A binder for this site on the Trm112p-like protein from Thermoproteota had to cover methionine, leucine, valine and proline side chains while accommodating the charged groups and exposed loop backbone around them. All structures and binding outcomes described here were computed, and none came from an experiment.

Target sequence: MYMTLDVLACPYCKDEGFPLKLYVIEKKKVKRKRPPKEKPYCELYCGYLGKYLKDVRDPPCEQCLDEEVVTGVLVCPKCGRWFPIIDGIPHMLPDELRNKEEDLKFLRKYKDLLPEEVLSGKPWGIK

Starting binder, an 85-residue minibinder: MFIRSRLKIILYHFLAVYFRASPPSEEVIEELKKKVKDVDDNSESIIKALEELVESDEFKKMSEDQKEFIRKRIELFKRLIKKFD

Modelled complex:
Amino acid sequence: MYMTLDVLACPYCKDEGFPLKLYVIEKKKVKRKRPPKEKPYCELYCGYLGKYLKDVRDPPCEQCLDEEVVTGVLVCPKCGRWFPIIDGIPHMLPDELRNKEEDLKFLRKYKDLLPEEVLSGKPWGIK
Amino acid sequence: MFIRSRLKIILYHFLAVYFRASPPSEEVIEELKKKVKDVDDNSESIIKALEELVESDEFKKMSEDQKEFIRKRIELFKRLIKKFD
């Protein structure tokens, strides 16, 4: 999950919707084969640290590979649209294909763990 | 080995962009979800699936801005995967 923040961008804002903001709700350790020797693995953005790589001297890529985000939220920095991460998969659907009732249930379930920009975000929120 | 959930995340992102530019029927949505579920968990299979998306008639009808955005993201993904070969 973390390394995909180097690739993913908002489907509405495109390049202006990069990088997406990550809010982690649940994560787990995962077992991996030996990583490549040469770091960093990403080009532009370290999703694990939440920083551009140009501002990071030695990104912790080994720690990044040992963790998986199970539950969380991605937010577009341009338009404020939020996208749930469920079972390690970001559901980056256009508004027309989203289920409002399920989205609101997700926000209510994790209300105490999510910031205002998500709870009052687009396409809909609980505040 | 690259994690299957990460590869499916990239396909999901491209499906979201694809659907916004060319809204499909529910039948087409379910067929695409089946293809993502059935894609093998190796880089060659994922890249082949992405290349099929950009060769589709629906992709060719997209605006040049939308095509460029999708191609740019596919190239970023290919470079990321190559580091794990």
């Amino acid at each position: 999950m973390y390394m995909t923040l180097d690739v993913l961008a908002c489907p509405y804002c495109k390049d202006e919707g990069f990088p997406l903001k990550l809010y982690v709700i649940e994560k787990k350790k995962v077992k991996r084969k030996r990583p490549p020797k040469e770091k960093p693995y990403c080009e532009l953005y370290c999703g694990y640290l939440g920083k551009y790589l140009k501002d990071v001297r030695d990104p912790p890529c080994e720690q990044c590979l040992d963790e998986e985000v199970v539950t969380g939220v991605l937010v577009c920095p341009k338009c404020g649209r939020w996208f749930p991460i469920i079972d390690g998969i970001p559901h980056m659907l256009p508004d027309e294909l989203r289920n409002k009732e399920e989205d609101l249930k997700f926000l209510r379930k994790y209300k105490d763990l999510l910031p205002e920009e998500v709870l009052s975000g687009k396409p809909w929120g609980i505040k | 080995m690259f994690i299957r959930s990460r590869l499916k995340i990239i396909l999901y992102h491209f499906l979201a962009v694809y659907f916004r530019a060319s809204p499909p029927s529910e039948e087409v949505i379910e067929e695409l979800k089946k293809k993502v579920k059935d894609v093998d968990d190796n880089s060659e299979s994922i890249i082949k699936a992405l290349e099929e998306l950009v060769e589709s008639d629906e992709f060719k009808k997209m605006s040049e801005d939308q095509k460029e955005f999708i191609r740019k993201r596919i190239e970023l993904f290919k470079r990321l995967i190559k580091k794990f070969d």

The binder made contact mainly through two helices. Helix 1 ran from the target's T4 and V7 across its A9–Y12 loop to M92 and L97, while helix 5 met the target's M3, K14, D15, Y41 and E43. Each variant was built on the baseline, the best design up to that point.

The variant carrying F2Y, I9K and K83G was predicted to bind less tightly than the baseline. No reliable pose emerged. The binder's F2 had rested on the target's M3, its I9 on T4, I89 and P90, and its K83 on Y41. Putting a charge against a largely nonpolar patch, or a glycine in a helix, could each have been costly.

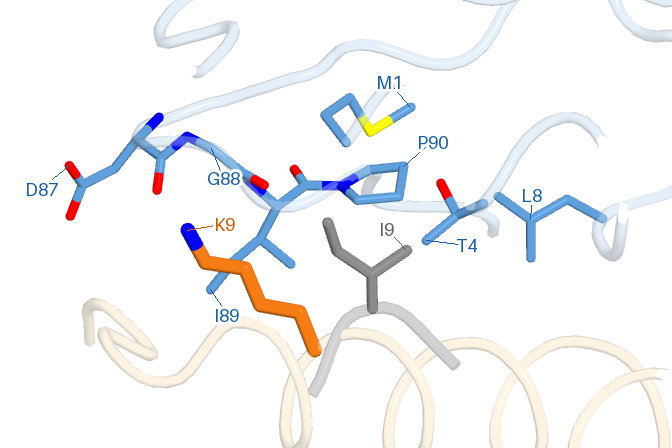
I9K overlaid on the earlier pose near the target's T4, I89 and P90, with the old side chain gray, the new one orange and target residues blue. In every panel, a dashed line is a polar contact in that particular model; the text goes by what most predictions agree on, which may be fewer bonds.

R6M with L76R was expected to strengthen binding, and both substitutions were carried forward. The binder's R6 had only grazed the target's T4 and E68, whereas M6 packed against T4. On helix 5, L76 had scarcely reached the target's D6, V7 and E43, while R76 lay against L44. A flexible nonpolar chain beside the threonine and a positive charge near the acids both seemed reasonable, though no salt bridge to R76 was seen in this model.

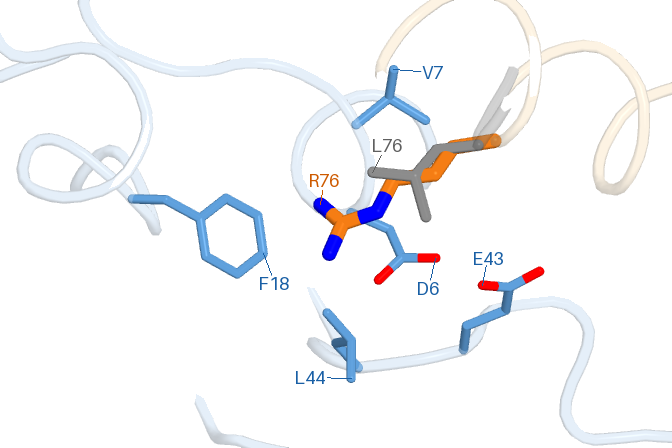
L76R beside the target's D6, V7, E43 and L44.

Once F2N and H13N were made, the binder was predicted to grip more loosely. Its F2 had contacted the target's M3, R32 and L65, but N2 found no lasting partner. H13 had packed on the target's L8 and A9 and hydrogen-bonded to the A9 backbone, while N13 touched only M92. Replacing two rings with small amides probably left too much surface uncovered.

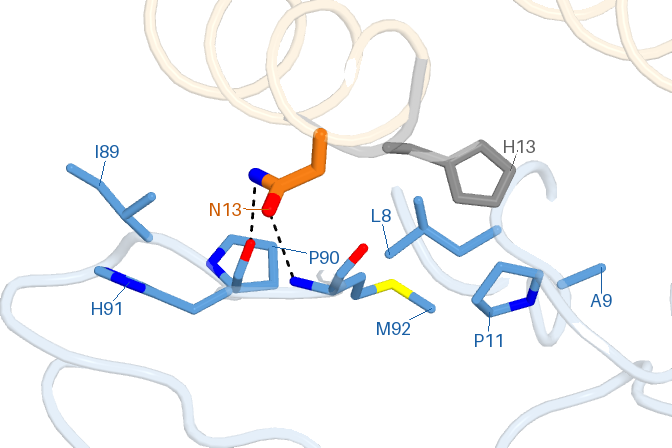
H13N near the target's L8, A9 and M92.

As for F84M and D85K, the modelled binding ended up worse. The binder's M84 kept the target's M3 and Y41 but gave up P36 and L65, suggesting that the broad phenyl ring covered this patch better. The backbone of K85 gained a hydrogen bond to the target's K37, where D85 had made no stable contact, but this did not rescue the variant.

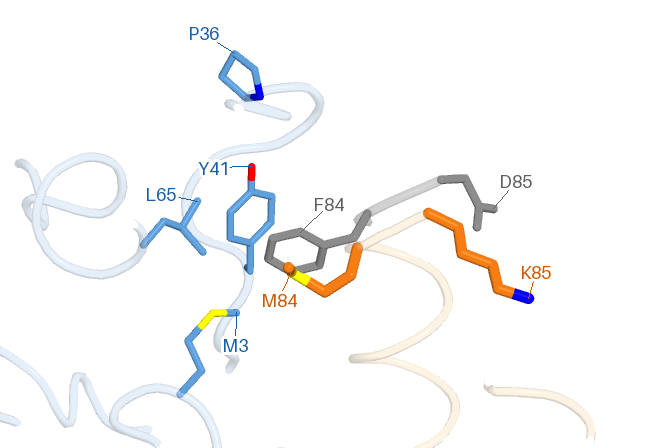
F84M and D85K, with the target's M3, P36, Y41 and L65.

With I9M, R20W, F69W and R73Y, the binder was predicted to bind less readily. Its M9 kept the target's P90 and reached I89 but left M1, T4 and L8. W20 lost arginine's hydrogen bond to the target's P11 backbone, and W69 traded packing on A9 for a hydrogen bond to D15. Y73 packed on the target's V7 and L8 but surrendered both the V7 backbone bond and the D15 salt bridge. Extra aromatic bulk apparently did not repay these losses.

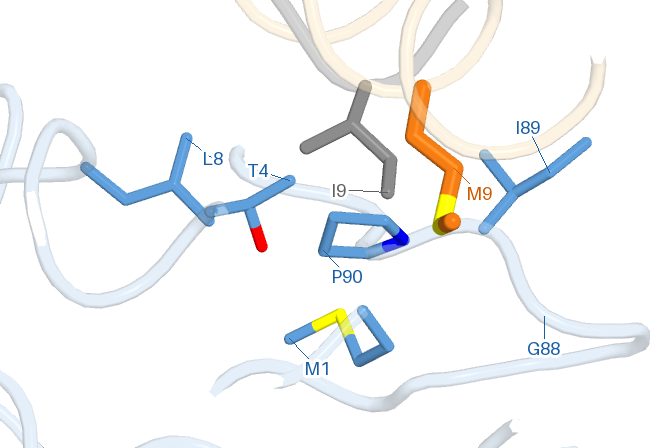
I9M among the target's M1, T4, L8, I89 and P90.

The computed complex with R73H and R79E was far weaker than the baseline's, and its pose was uncertain. The binder's R73 had engaged the target's D15 and V7, and its R79 had paired with E43. Histidine was probably too short to stand in for arginine, while glutamate would have faced a like charge.

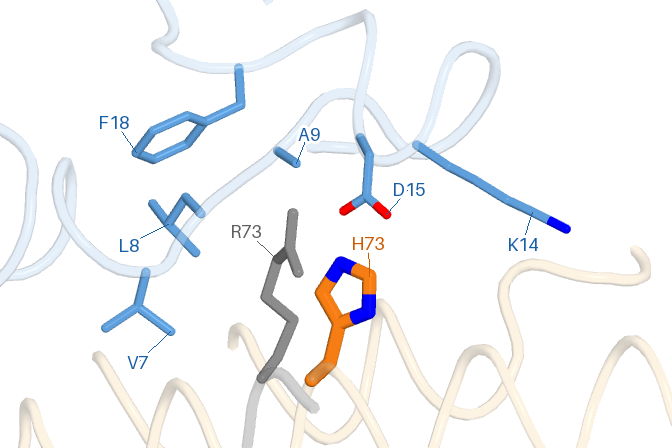
R73H overlaid on the earlier pose near the target's V7 and D15.

H13N, R20V and K72H together were expected to leave binding about unchanged, so the baseline stayed. This time the binder's N13 kept the hydrogen bond to the target's A9 backbone and packed on L8 and M92. V20 exchanged the bond to the target's P11 for packing on P94, while still touching Y12. H72 lost the salt bridge to D15. New packing by the binder's I10 and F69 may have balanced the losses.

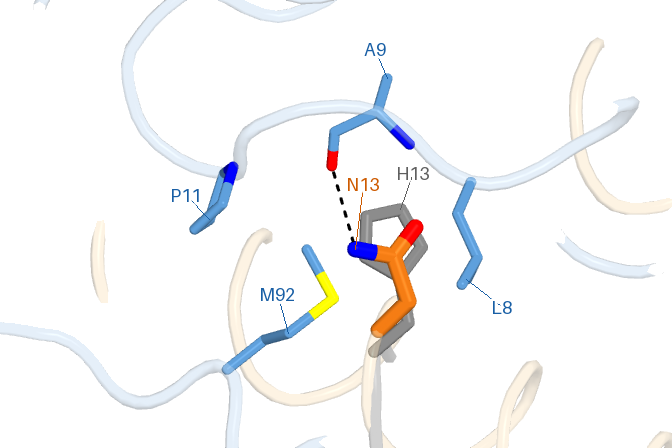
H13N with the target's L8, A9, P11 and M92.

After F2Y, F69Y and L80K, the predicted grip was far looser. With no dependable pose, only the old contacts offered clues. The binder's F2 had sat on the target's M3, R32 and L65, its F69 on A9 and K14, and its L80 on M3 and Y41. Lysine at that last, nonpolar spot was a plausible liability.

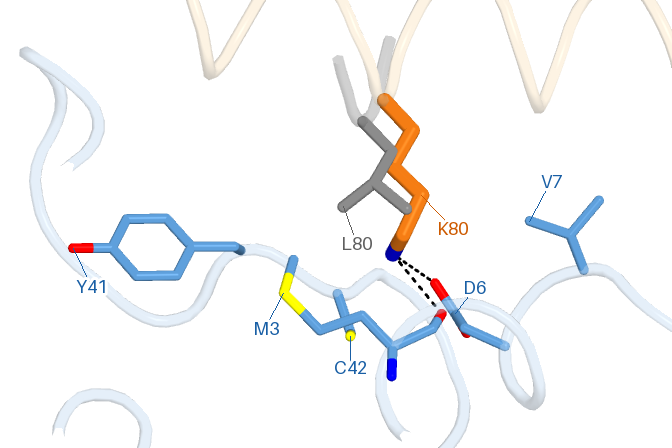
L80K near the target's M3, V7 and Y41.

For I29Y, F69Y and L80F, predicted binding came out far better, and this variant became the baseline. The binder's Y29, on helix 2, reached the target's L93 and L97, where I29 no longer had a consistent contact. F80 left the target's Y41 and spread across M3, T4 and V7, while Y69 kept K14 but left A9. The pose shifted, bringing the binder's P24 onto L97 and F77 onto V7, although F2 lost M3. Since F69Y also appeared in the preceding variant, the larger rings over nonpolar surface at 29 and 80 were the likelier contributors.

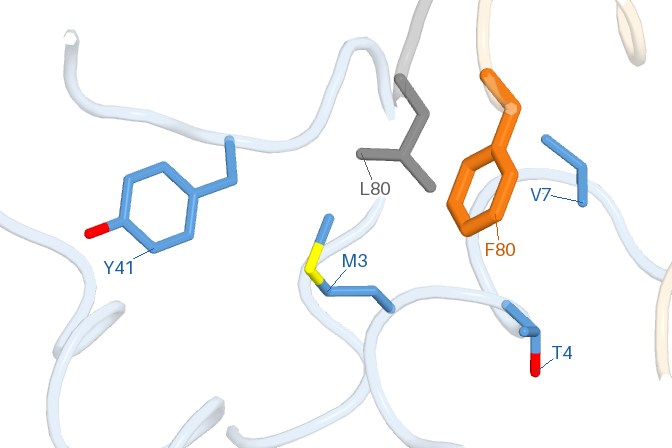
L80F with the target's M3, T4, V7 and Y41.

Carrying H13N and F19Y, the binder was expected to bind much less readily. Its N13 merely brushed the target's A9 and P11, without histidine's backbone hydrogen bond or its packing on L8 and M92. Y19 lost the hold that F19 had on the target's P94 and L97. Helix 1 thus appeared to loosen at two places.

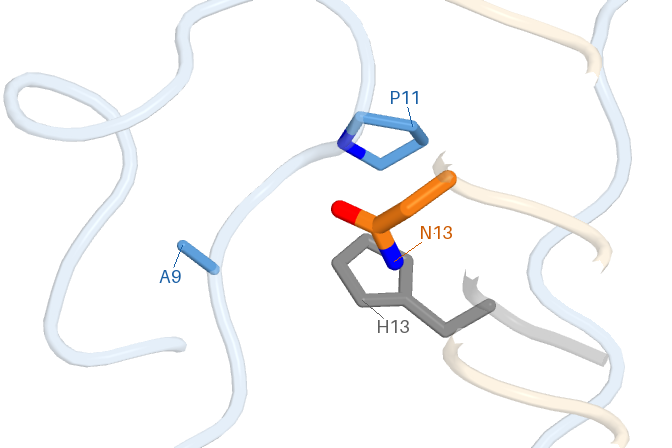
H13N near the target's A9 and P11, with the old binder overlaid on the new pose.

The R20V and R73K variant was modelled as binding less tightly. The binder's V20 touched the target's P11, Y12 and P94 just as R20 had, and K73 kept the bond to the V7 backbone. Elsewhere, the binder's I9 lost M1 and its F19 lost L97, but other packing was gained, so the contacts did not clearly explain the decline.

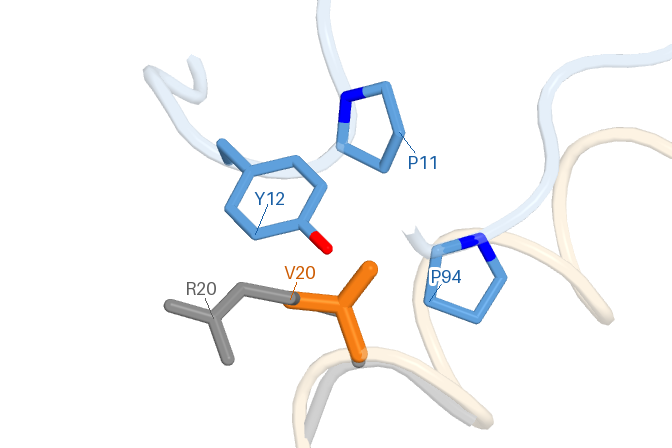
R20V against the target's P11, Y12 and P94.

H13N with K72R was predicted to weaken binding greatly. Yet the binder's N13 retained the target's L8, M92 and A9 backbone bond, giving up only packing on A9, and R72 preserved the D15 salt bridge. The binder's F19 lost P94 and its P24 lost L97, amid gains elsewhere. These modest changes did not account for so large a drop.

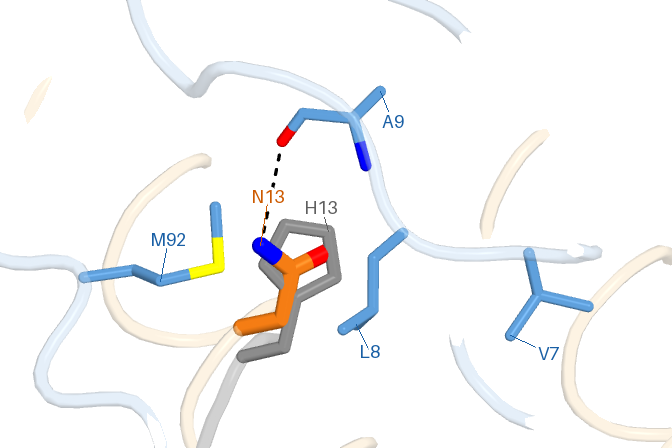
H13N beside the target's V7, L8, A9 and M92.

Once F19L and Y29H were in place, the computed grip was looser. The binder's L19 still met the target's P94 and L97, but H29 reached only L97, losing L93, and the binder's P24 came away from L97. Smaller side chains probably covered this leucine-rich edge less fully.

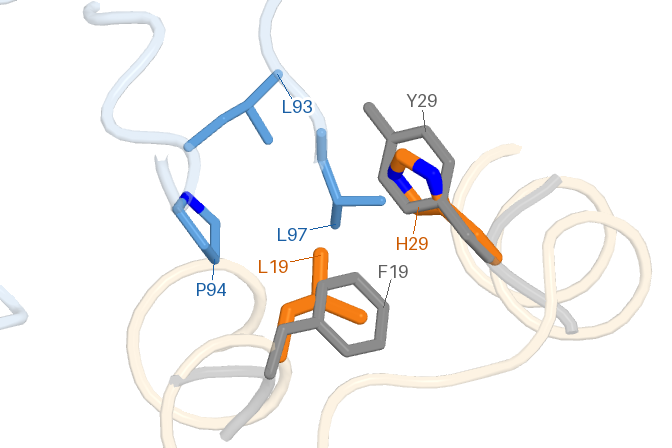
F19L and Y29H near the target's L93, P94 and L97.

As for I3Y, F19Y, R20V and K83N, the binder ended up with better predicted binding, and all were carried forward. Its N83 kept the hydrogen bond to the target's Y41 backbone and added a hydrogen bond and packing with the target's K37. A neutral amide plausibly suited that lysine better than another positive charge. Y19 and V20 preserved their predecessors' contacts around the target's P94, and Y3 found no regular partner where I3 had grazed R34. The binder's F2 and F84 gained R32 and P35. F19Y and R20V had both appeared in weaker variants, so their value seemed to depend on context.

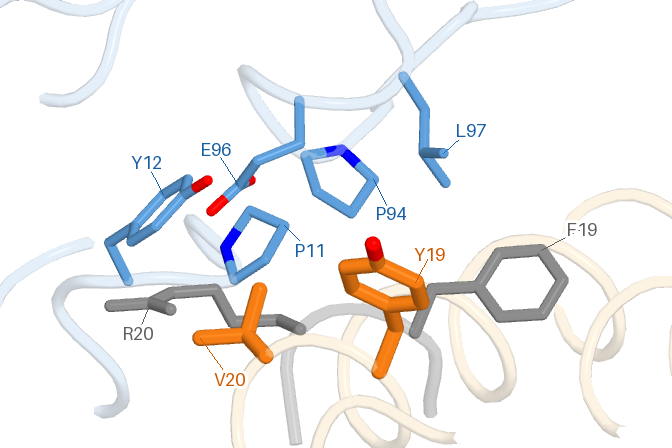
R20V and F19Y with the target's P11, Y12, P94 and L97.

With A16K, V20M, Y69H and R73Q, the binder was predicted to bind far less readily. No trustworthy pose was found. Its A16 had sat just clear of the target's P11, M92 and P94, a nonpolar space probably ill suited to lysine. The other substitutions put at risk V20's neighboring packing, Y69's contact with the target's K14 and R73's bond to the V7 backbone.

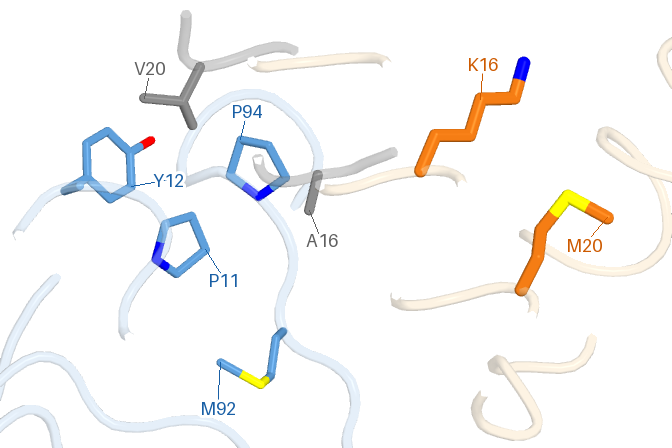
V20M and A16K overlaid on the earlier pose near the target's P11, Y12, M92 and P94.

The variant with binder substitutions K37D, Q66D and K72R was computed to bind about as tightly as the baseline, which was retained. Position 37 made no lasting contact before or after. D66 formed a salt bridge to the target's K14, which Q66 no longer engaged, and R72 kept the one to D15. The added ion pair may have been too exposed to water to matter.

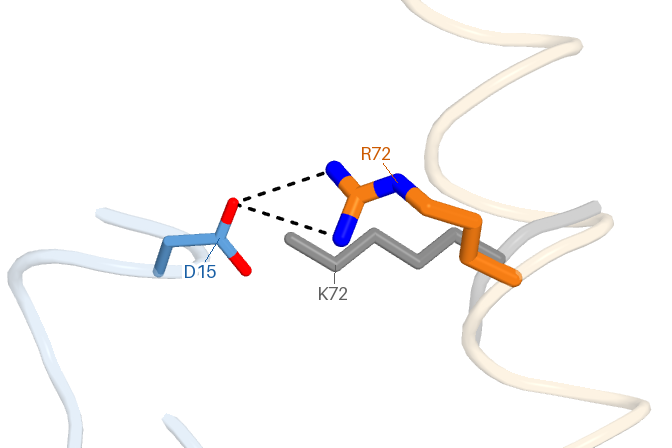
K72R beside the target's D15.

The best design therefore carried I3Y, R6M, F19Y, R20V, I29Y, F69Y, L76R, L80F and K83N. It had a confidently modelled interface and was predicted to bind far better than the starting binder.

Final binder sequence: MFYRSMLKIILYHFLAVYYVASPPSEEVYEELKKKVKDVDDNSESIIKALEELVESDEFKKMSEDQKEYIRKRIERFKRFIKNFD

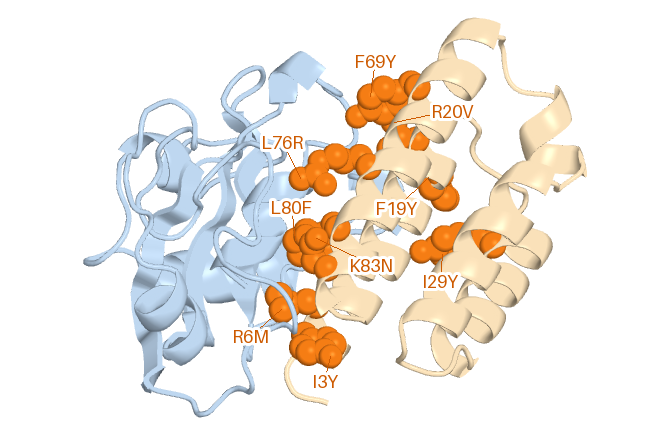
The final complex, with the target pale blue, the binder pale orange and side chains that differ from the start shown as orange spheres.

No substitution was tested alone, so the preferences remained inferences. The predictions favored nonpolar cover for the target's M3, T4 and V7, supplied by the binder's M6, I10, F77, F80 and F84, with I9 on P90. Around the target's P11, P94 and L97, they favored aromatic rings at binder positions 19 and 29, with small A16 and the valines at 17 and 20 alongside. The binder's H13 combined packing with a bond to the target's A9 backbone, and variants with asparagine there at best broke even.

At the polar rim, the models favored the binder's R76 and R79 facing the target's D6 and E43, and neutral N83 beside the target's K37. Lysine or arginine at 72 paired with the target's D15, though that bridge could be lost in a variant that held level. Every variant replacing the binder's F2 or R73 fared worse. The predictions also argued against lysine at binder positions 9, 16 and 80, an acid facing the target's E43, and smaller side chains in place of the rings covering its nonpolar patches.